# Reviewing a minibinder against ubiquitin-conjugating enzyme E2 W

A phenylalanine on a loop marks this site on ubiquitin-conjugating enzyme E2 W, alongside a second loop and a helix bearing arginine and lysine. The binder is a helical protein of 89 residues. Every structure here is predicted, and every verdict on binding is computed from those structures rather than measured.

Target sequence: MSDAATRRLMKELAQLKSEAPEGLLVDNTSTSNDLKQWKIGVVGAEGTLYAGEVFMLQFTFGPQYPFNSPEVMFVGETIPAHPHIYSNGHICLSILSDDWTPALSVQSVCLSILSMLSSSKEKKHPIDDAIYVRTCSKNPSKTRWWFHDDSV

Starting binder: QITEEEWDEAFEAIREKRERLSRKMFRVLSYILAYLILLKEGNEESKKWARRELKKQLRKLPKIKKKMNKNEEILLKVIEEFRKEIEKQ

In silico complex, binder last:
């Protein structure tokens, strides 16, 4: 990861630790030592289908951050059931792909995901979930690199 | 000299005004600012890449500038001042 990417991520982490938005859980254990992987808790807002539920987001930063988006997915045993969140934790959100720009941040992504959760009227995965999950997992090296974190 | 705080303030200004910018202008300003940072702080290989990519973004501006709103005009002026400062080096 470049020096510029590292400096940007250090500033984003400091801001999140000092001024975390409501619904985000960030502490000293949230990041890897080299800053390449972050785990941030998100808490469902009151008055929504996810009120009080806690989920874990994993961010993985490539060498060209912030020119390229982070890779972001839900991880752990609790994956939210949502029409734009697959059962394997993958997230359908345009700012994680074609709409990403360097002006967006980890906080921007977290807030967009919280907004997405808050606006849902149903707790179910996308209609194509079974096909998507099977098709994605047929590429183990790509799936392991992106979604399973090789920390094991 | 452009301070790290001034860089951060410029990104925050773009982010805060996101809903008031056209999608194309939001993208172009975001990338220009990021490439300017790389021109200031990058190694020689990164600076060469940033110069090429910056030129691509700058070529998009003439068409986009024809229909700018006030927020876009303000942000573009800030970015142009940063660019002038980088070019003095």

The binder's second helix lies across target Phe67 and the loop from Asp98 to Leu104, while its first helix reaches target Lys11 and Ala103. Each mutant makes its swaps in the running best, initially the starting binder.

## Arginine 15 to phenylalanine, phenylalanine 26 to serine, serine 30 to valine, tyrosine 31 to leucine

With these swaps in place, the binder is predicted to fall far short of the running best, and it cannot be placed reliably. The original side chains all touch target Thr101 or Ala103, and the swaps remove hydrogen-bonding groups and aromatic rings together, so no single cause stands out.

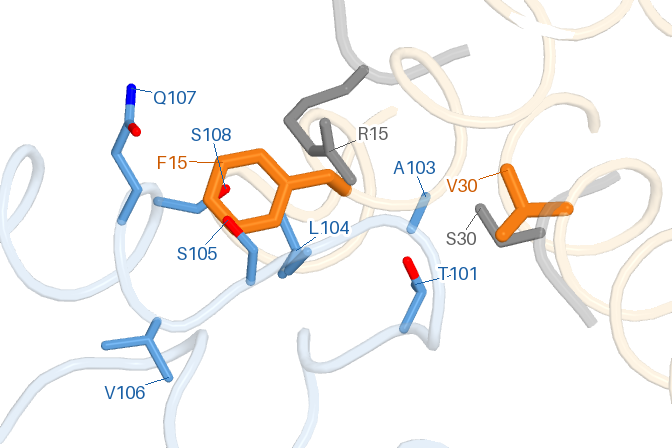
Arginine 15 to phenylalanine and serine 30 to valine, overlaid on the earlier pose near target Thr101 and Ala103, with old side chains gray, new ones orange and target residues blue. The close-ups each come from a single predicted structure, whose polar contacts are dashed; the text follows the consensus of the predictions, so the two can differ.

## Glutamate 41 to glutamine

Put simply, this swap makes the modelled binder stick more tightly, and it becomes the running best. On the second helix, a salt bridge to target Arg7 gives way to a neutral hydrogen bond. Exposed charge pairs often gain little over contact with water, though the contacts alone do not explain the improvement.

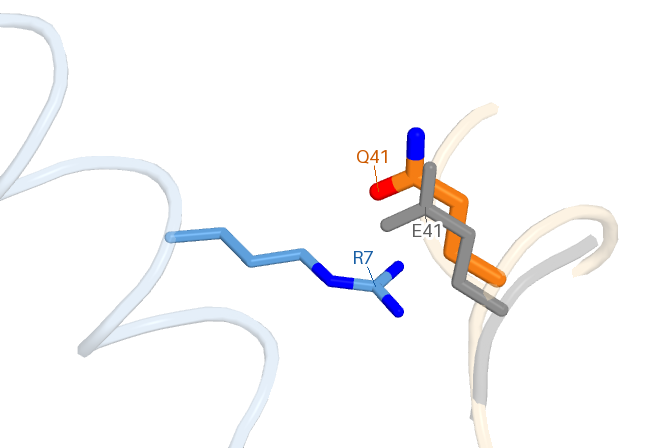
Glutamate 41 to glutamine, beside target Arg7.

## Leucine 38 to tryptophan, serine 46 to glutamate

Relative to the running best, predicted binding improves, and both swaps carry forward. Binder Leu38 touches only target Phe67, whereas the broad tryptophan ring also covers Ala4, Ala5 and Pro66. On the third helix, Glu46 adds a hydrogen bond to target Ser2 where serine has no lasting contact. Either swap could contribute.

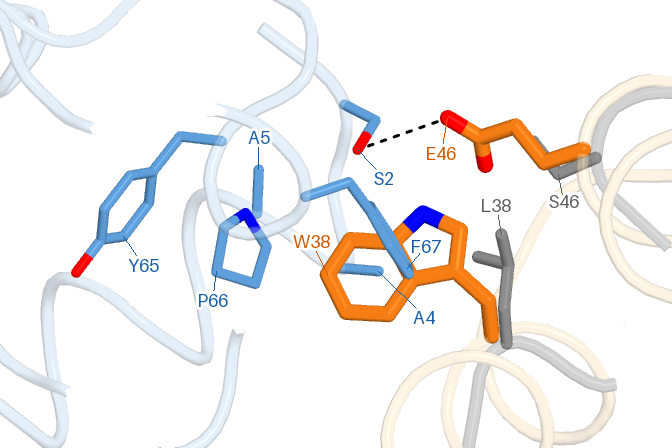
Leucine 38 to tryptophan and serine 46 to glutamate, with target Ser2, Ala4, Ala5, Pro66 and Phe67.

## Aspartate 8 to glutamate, arginine 18 to glycine, tyrosine 35 to histidine, glutamine 41 to methionine

This mutant's predicted engagement with the target fades sharply. Binder Asp8 and Glu4 both lose their salt bridges to target Lys11, and Gly18 gives up a faint contact with target Ile95 and Leu104. His35 still meets target Phe67, and Met41 rests against Ala4 and Arg7. The lost charge pairs may be responsible, as may glycine's tendency to loosen helices.

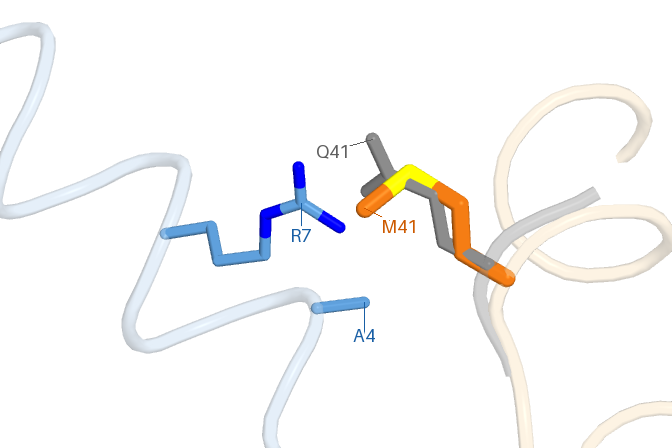
Glutamine 41 to methionine, beside target Ala4 and Arg7.

## Glutamate 4 to arginine, arginine 27 to methionine

When you put these swaps into the binder, computed affinity falls steeply. Position 4 trades a salt bridge with target Lys11 for a positive charge near target Arg7. Met27 still touches target Thr101 but cannot reproduce arginine's hydrogen bonds to the backbone of Asp98 and Trp100. Both changes plausibly hurt.

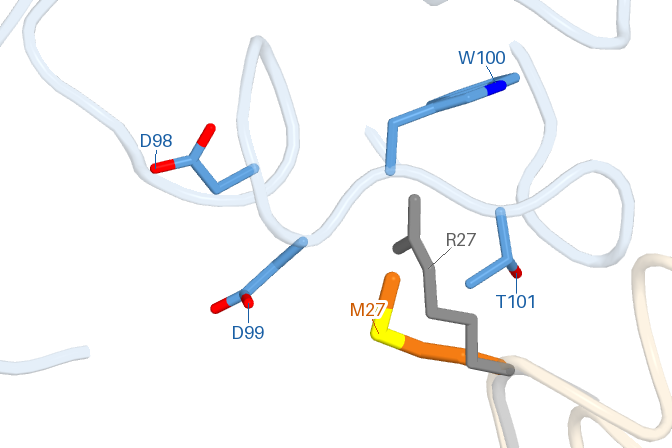
Arginine 27 to methionine, against target Asp98 through Thr101.

## Alanine 34 to histidine

With histidine in place, the modelled binder badly underperforms the running best and has no dependable pose. Binder Ala34 tucks against target Phe67 and Pro102, where a ring probably cannot fit.

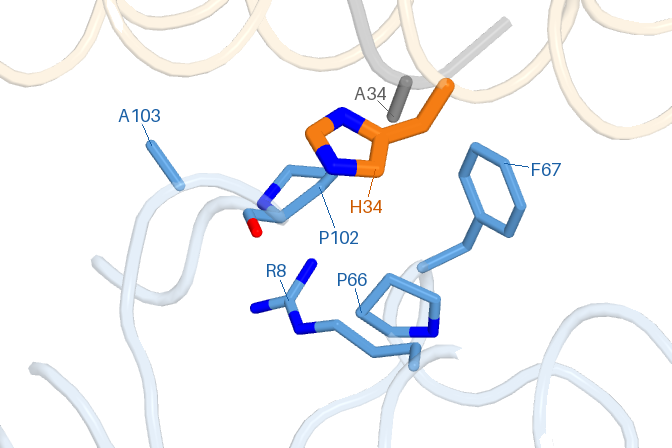
Alanine 34 to histidine, near target Phe67 and Pro102.

## Arginine 27 to lysine, tyrosine 31 to tryptophan

These swaps are predicted to make the binder stick far less tightly, leaving its placement uncertain. Lysine keeps the charge but lacks arginine's forked group for bonding to the target backbone. Tryptophan may be too large for tyrosine's place against target Phe67, Thr101 and Pro102.

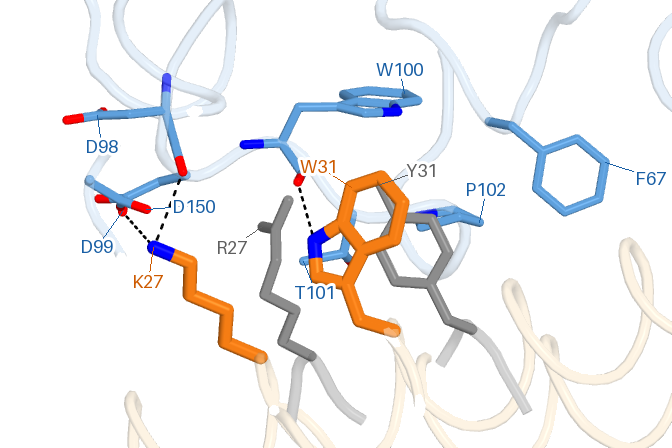
Arginine 27 to lysine and tyrosine 31 to tryptophan, near target Phe67 and Asp98 through Pro102.

## Arginine 15 to methionine, phenylalanine 26 to threonine, tyrosine 31 to arginine, glutamate 46 to aspartate

Against the running best, modelled binding deteriorates greatly, and no trustworthy pose emerges. Methionine cannot make arginine's hydrogen bond to target Ala103, the rings covering target Thr101 disappear, and aspartate shortens the reach toward target Ser2. Their separate effects are unknown.

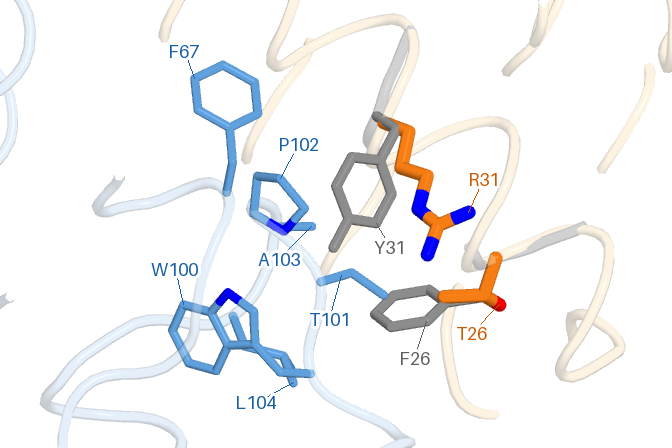
Phenylalanine 26 to threonine and tyrosine 31 to arginine, overlaid on the earlier pose near target Phe67 and Trp100 through Leu104.

## Arginine 15 to threonine

The threonine mutant's hold on the target is expected to weaken greatly. From the first helix, Arg15 lies against target Ala103 and hydrogen-bonds to its backbone, while threonine only grazes it. Binder Ser30 also loses its hold on target Thr101. Arginine's length and hydrogen bonding seem to steady the fit along this loop.

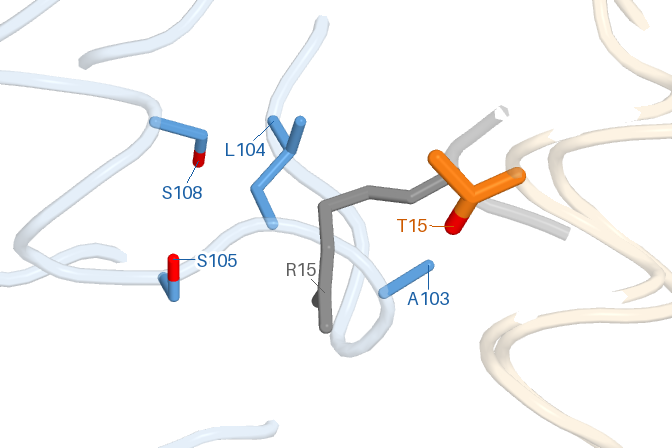
Arginine 15 to threonine, near target Ala103 and Leu104.

## Glutamine 41 to methionine

When you put methionine here alone, predicted affinity roughly holds, and the running best keeps its glutamine. That glutamine now only brushes target Ala4 and Arg7, and methionine lies against Arg7 to no evident gain. The earlier loss involving Met41 therefore probably comes from the accompanying swaps.

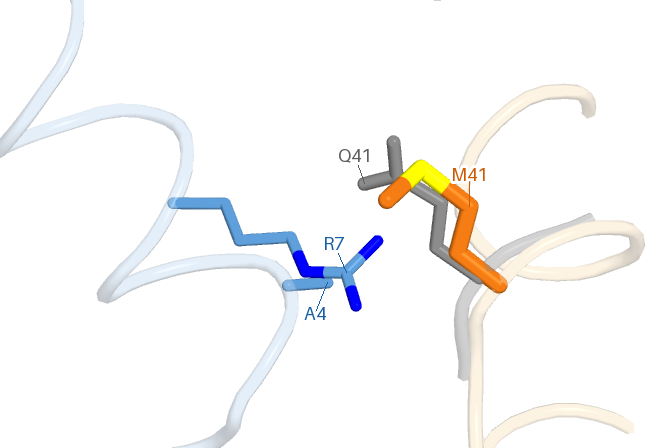
Glutamine 41 to methionine, with target Ala4 and Arg7.

## Glutamate 46 to asparagine

With asparagine in place, the binder is predicted to trail the running best. The shorter, neutral side chain loses the hydrogen bond to target Ser2, and binder Trp38 slips off target Ala5 and Pro66. Glutamate may help seat the nearby ring.

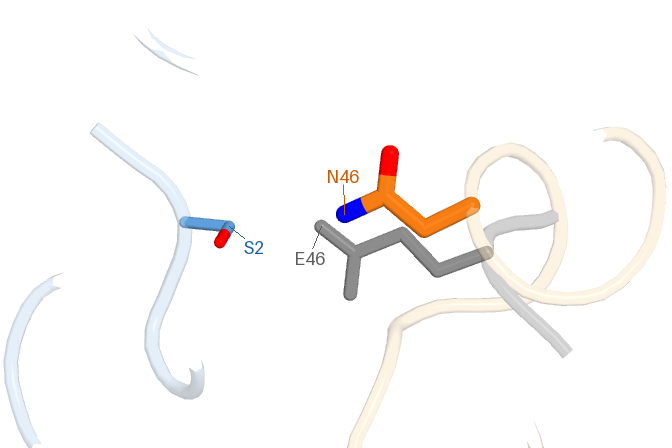
Glutamate 46 to asparagine, beside target Ser2.

## Tyrosine 31 to phenylalanine, isoleucine 32 to methionine, glutamate 45 to lysine, arginine 51 to lysine

Put simply, these swaps tighten predicted binding, and all join the running best. Binder Phe31 keeps the packing against target Phe67, Thr101 and Pro102 without tyrosine's hydrogen bond to the Phe67 backbone, so the hydroxyl appears dispensable. The other positions have no lasting target contact before or after, and the contacts do not reveal which swap helps.

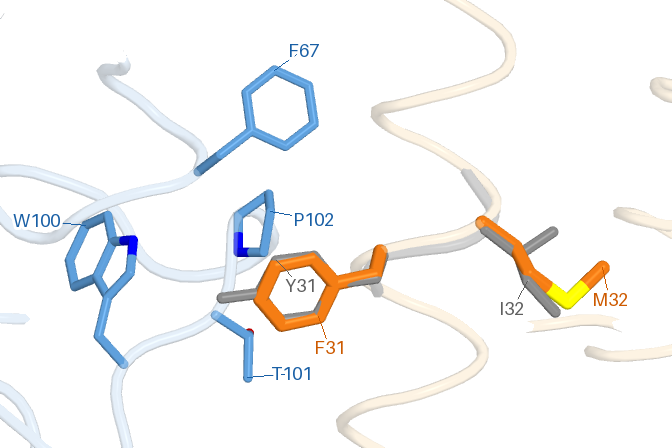
Tyrosine 31 to phenylalanine and isoleucine 32 to methionine, with target Phe67, Thr101 and Pro102.

## Tyrosine 35 to leucine, tryptophan 38 to valine

For this pair, computed binding declines relative to the running best. Both smaller side chains still touch target Phe67, but valine leaves Ala4, Ala5 and Pro66. Binder Glu46 also loses its bond to target Ser2 and sits near the like-charged target Asp3. Reduced nonpolar coverage is a plausible cause.

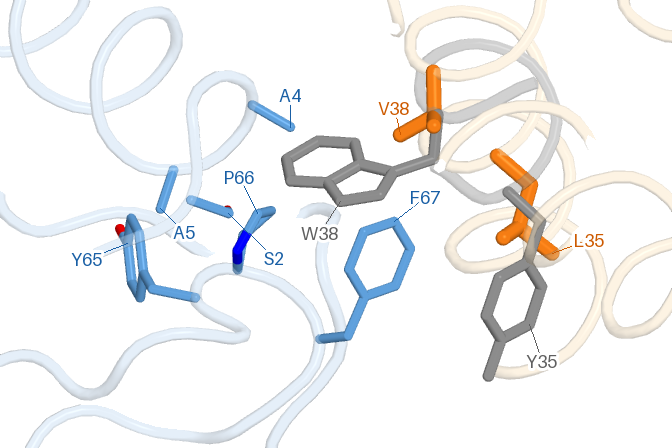
Tyrosine 35 to leucine and tryptophan 38 to valine, near target Ala4, Ala5, Pro66 and Phe67.

## Serine 30 to tryptophan

This mutant's modelled engagement drops sharply, with no reliable placement on the target. Binder Ser30 hydrogen-bonds to target Thr101 and fits closely against Ala103. Tryptophan removes that hydroxyl and probably crowds the loop.

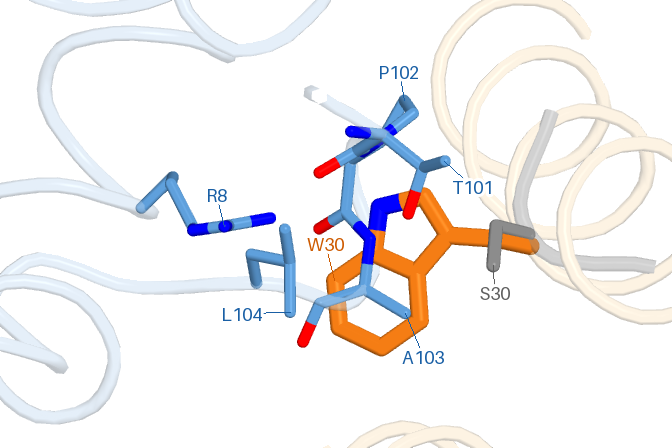
Serine 30 to tryptophan, overlaid on the earlier pose near target Thr101 through Leu104.

## Tryptophan 38 to glutamate

When you put glutamate here, expected affinity falls. It keeps contact with target Ala4 and Phe67 but loses Ala5 and Pro66. Binder Glu38 and Glu46 both gain salt bridges to target Arg7, while Glu46 leaves target Ser2 and approaches Asp3. The charge pairs apparently cannot replace the ring's broad packing.

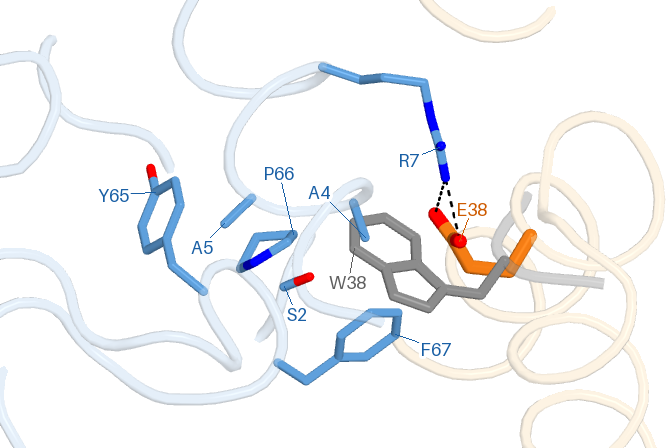
Tryptophan 38 to glutamate, with target Ala4, Arg7, Pro66 and Phe67.

## Tryptophan 49 to glutamine

With glutamine in place, the modelled binder underperforms the running best. This third-helix position exchanges packing against target Phe67 for a hydrogen bond to target Gln64, and binder Trp38 loses target Ala5 and Pro66. The two tryptophans may work together around Phe67.

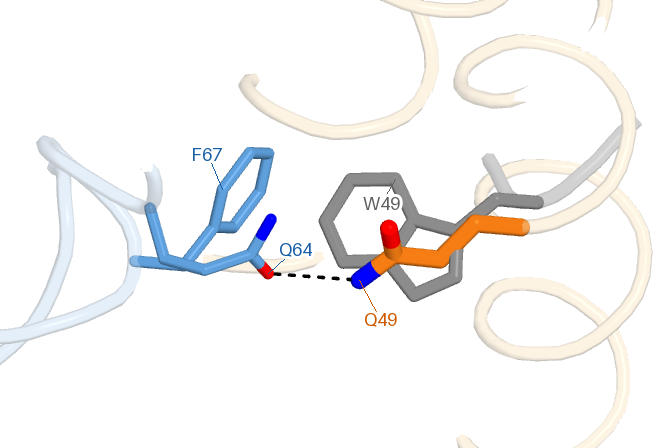
Tryptophan 49 to glutamine, near target Gln64 and Phe67.

## Phenylalanine 11 to valine, isoleucine 14 to leucine, arginine 15 to histidine, phenylalanine 26 to lysine

These swaps leave the binder predicted to stick much less tightly, without a credible pose. All the original residues contact target Ala103. Losing Arg15 fits the threonine result, but removing the rings over target Pro102 and Leu104 could matter too.

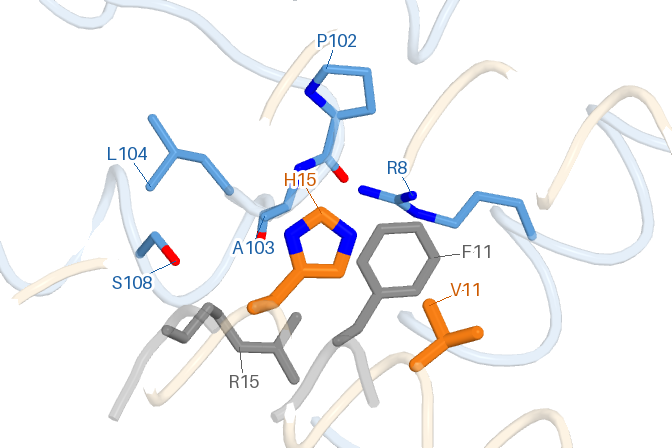
Phenylalanine 11 to valine and arginine 15 to histidine, overlaid on the earlier pose near target Pro102 through Leu104.

## Glutamate 4 to arginine, arginine 15 to isoleucine, arginine 27 to tyrosine, tyrosine 35 to tryptophan

Compared with the running best, predicted binding deteriorates severely, and the pose is unresolved. The swaps reverse a charge paired with target Arg7 and Lys11, remove both arginines that bond to the loop backbone, and enlarge a ring beside target Phe67. Any of these could contribute.

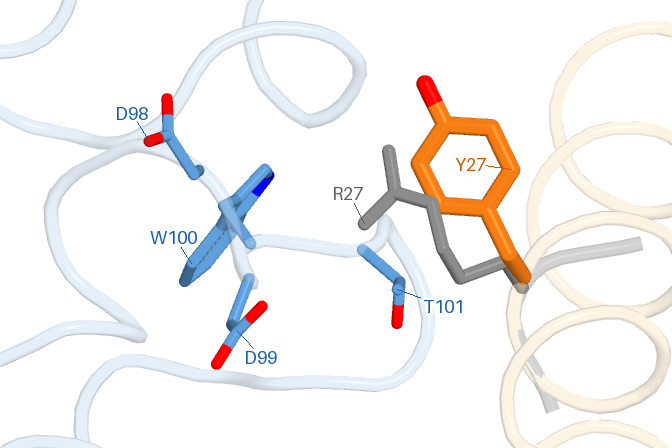
Arginine 27 to tyrosine, near target Asp98 through Thr101.

## What this target wants from a binder

The overall best is the mutant that introduces Phe31, Met32, Lys45 and Lys51 on top of Trp38, Gln41 and Glu46. It is predicted to bind far better than the starting design, with a confidently modelled interface.

Final binder: QITEEEWDEAFEAIREKRERLSRKMFRVLSFMLAYLIWLKQGNEKEKKWAKRELKKQLRKLPKIKKKMNKNEEILLKVIEEFRKEIEKQ

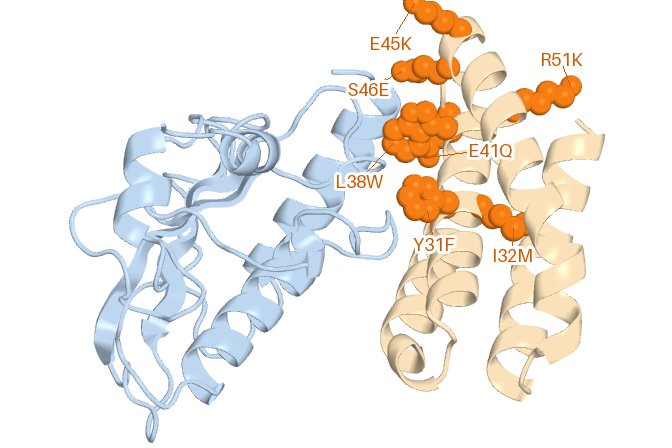
The final complex, with the target pale blue, the binder pale orange and side chains that differ from the start as orange spheres.

Around target Phe67, the predictions favor aromatic packing, with tryptophans at binder positions 38 and 49 and the best design's Phe31 and Tyr35 alongside. They also favor small residues at the close approaches, binder Ala34 and Ser30.

Along the target loop from Asp98 to Leu104, they favor binder Arg15 for its reach to the backbone. Binder Arg27, Phe11, Ile14 and Phe26 also look worth keeping, as do Glu4 and Asp8 opposite target Lys11, although each is tested only in combination. At the edge, glutamate at binder position 46 suits target Ser2, and position 41 accepts neutral glutamine or methionine.

The predictions argue against bulk at binder positions 30 and 34, shortening Arg15, and trading either tryptophan for a polar contact, and more tentatively against a positive charge facing target Arg7 and Lys11.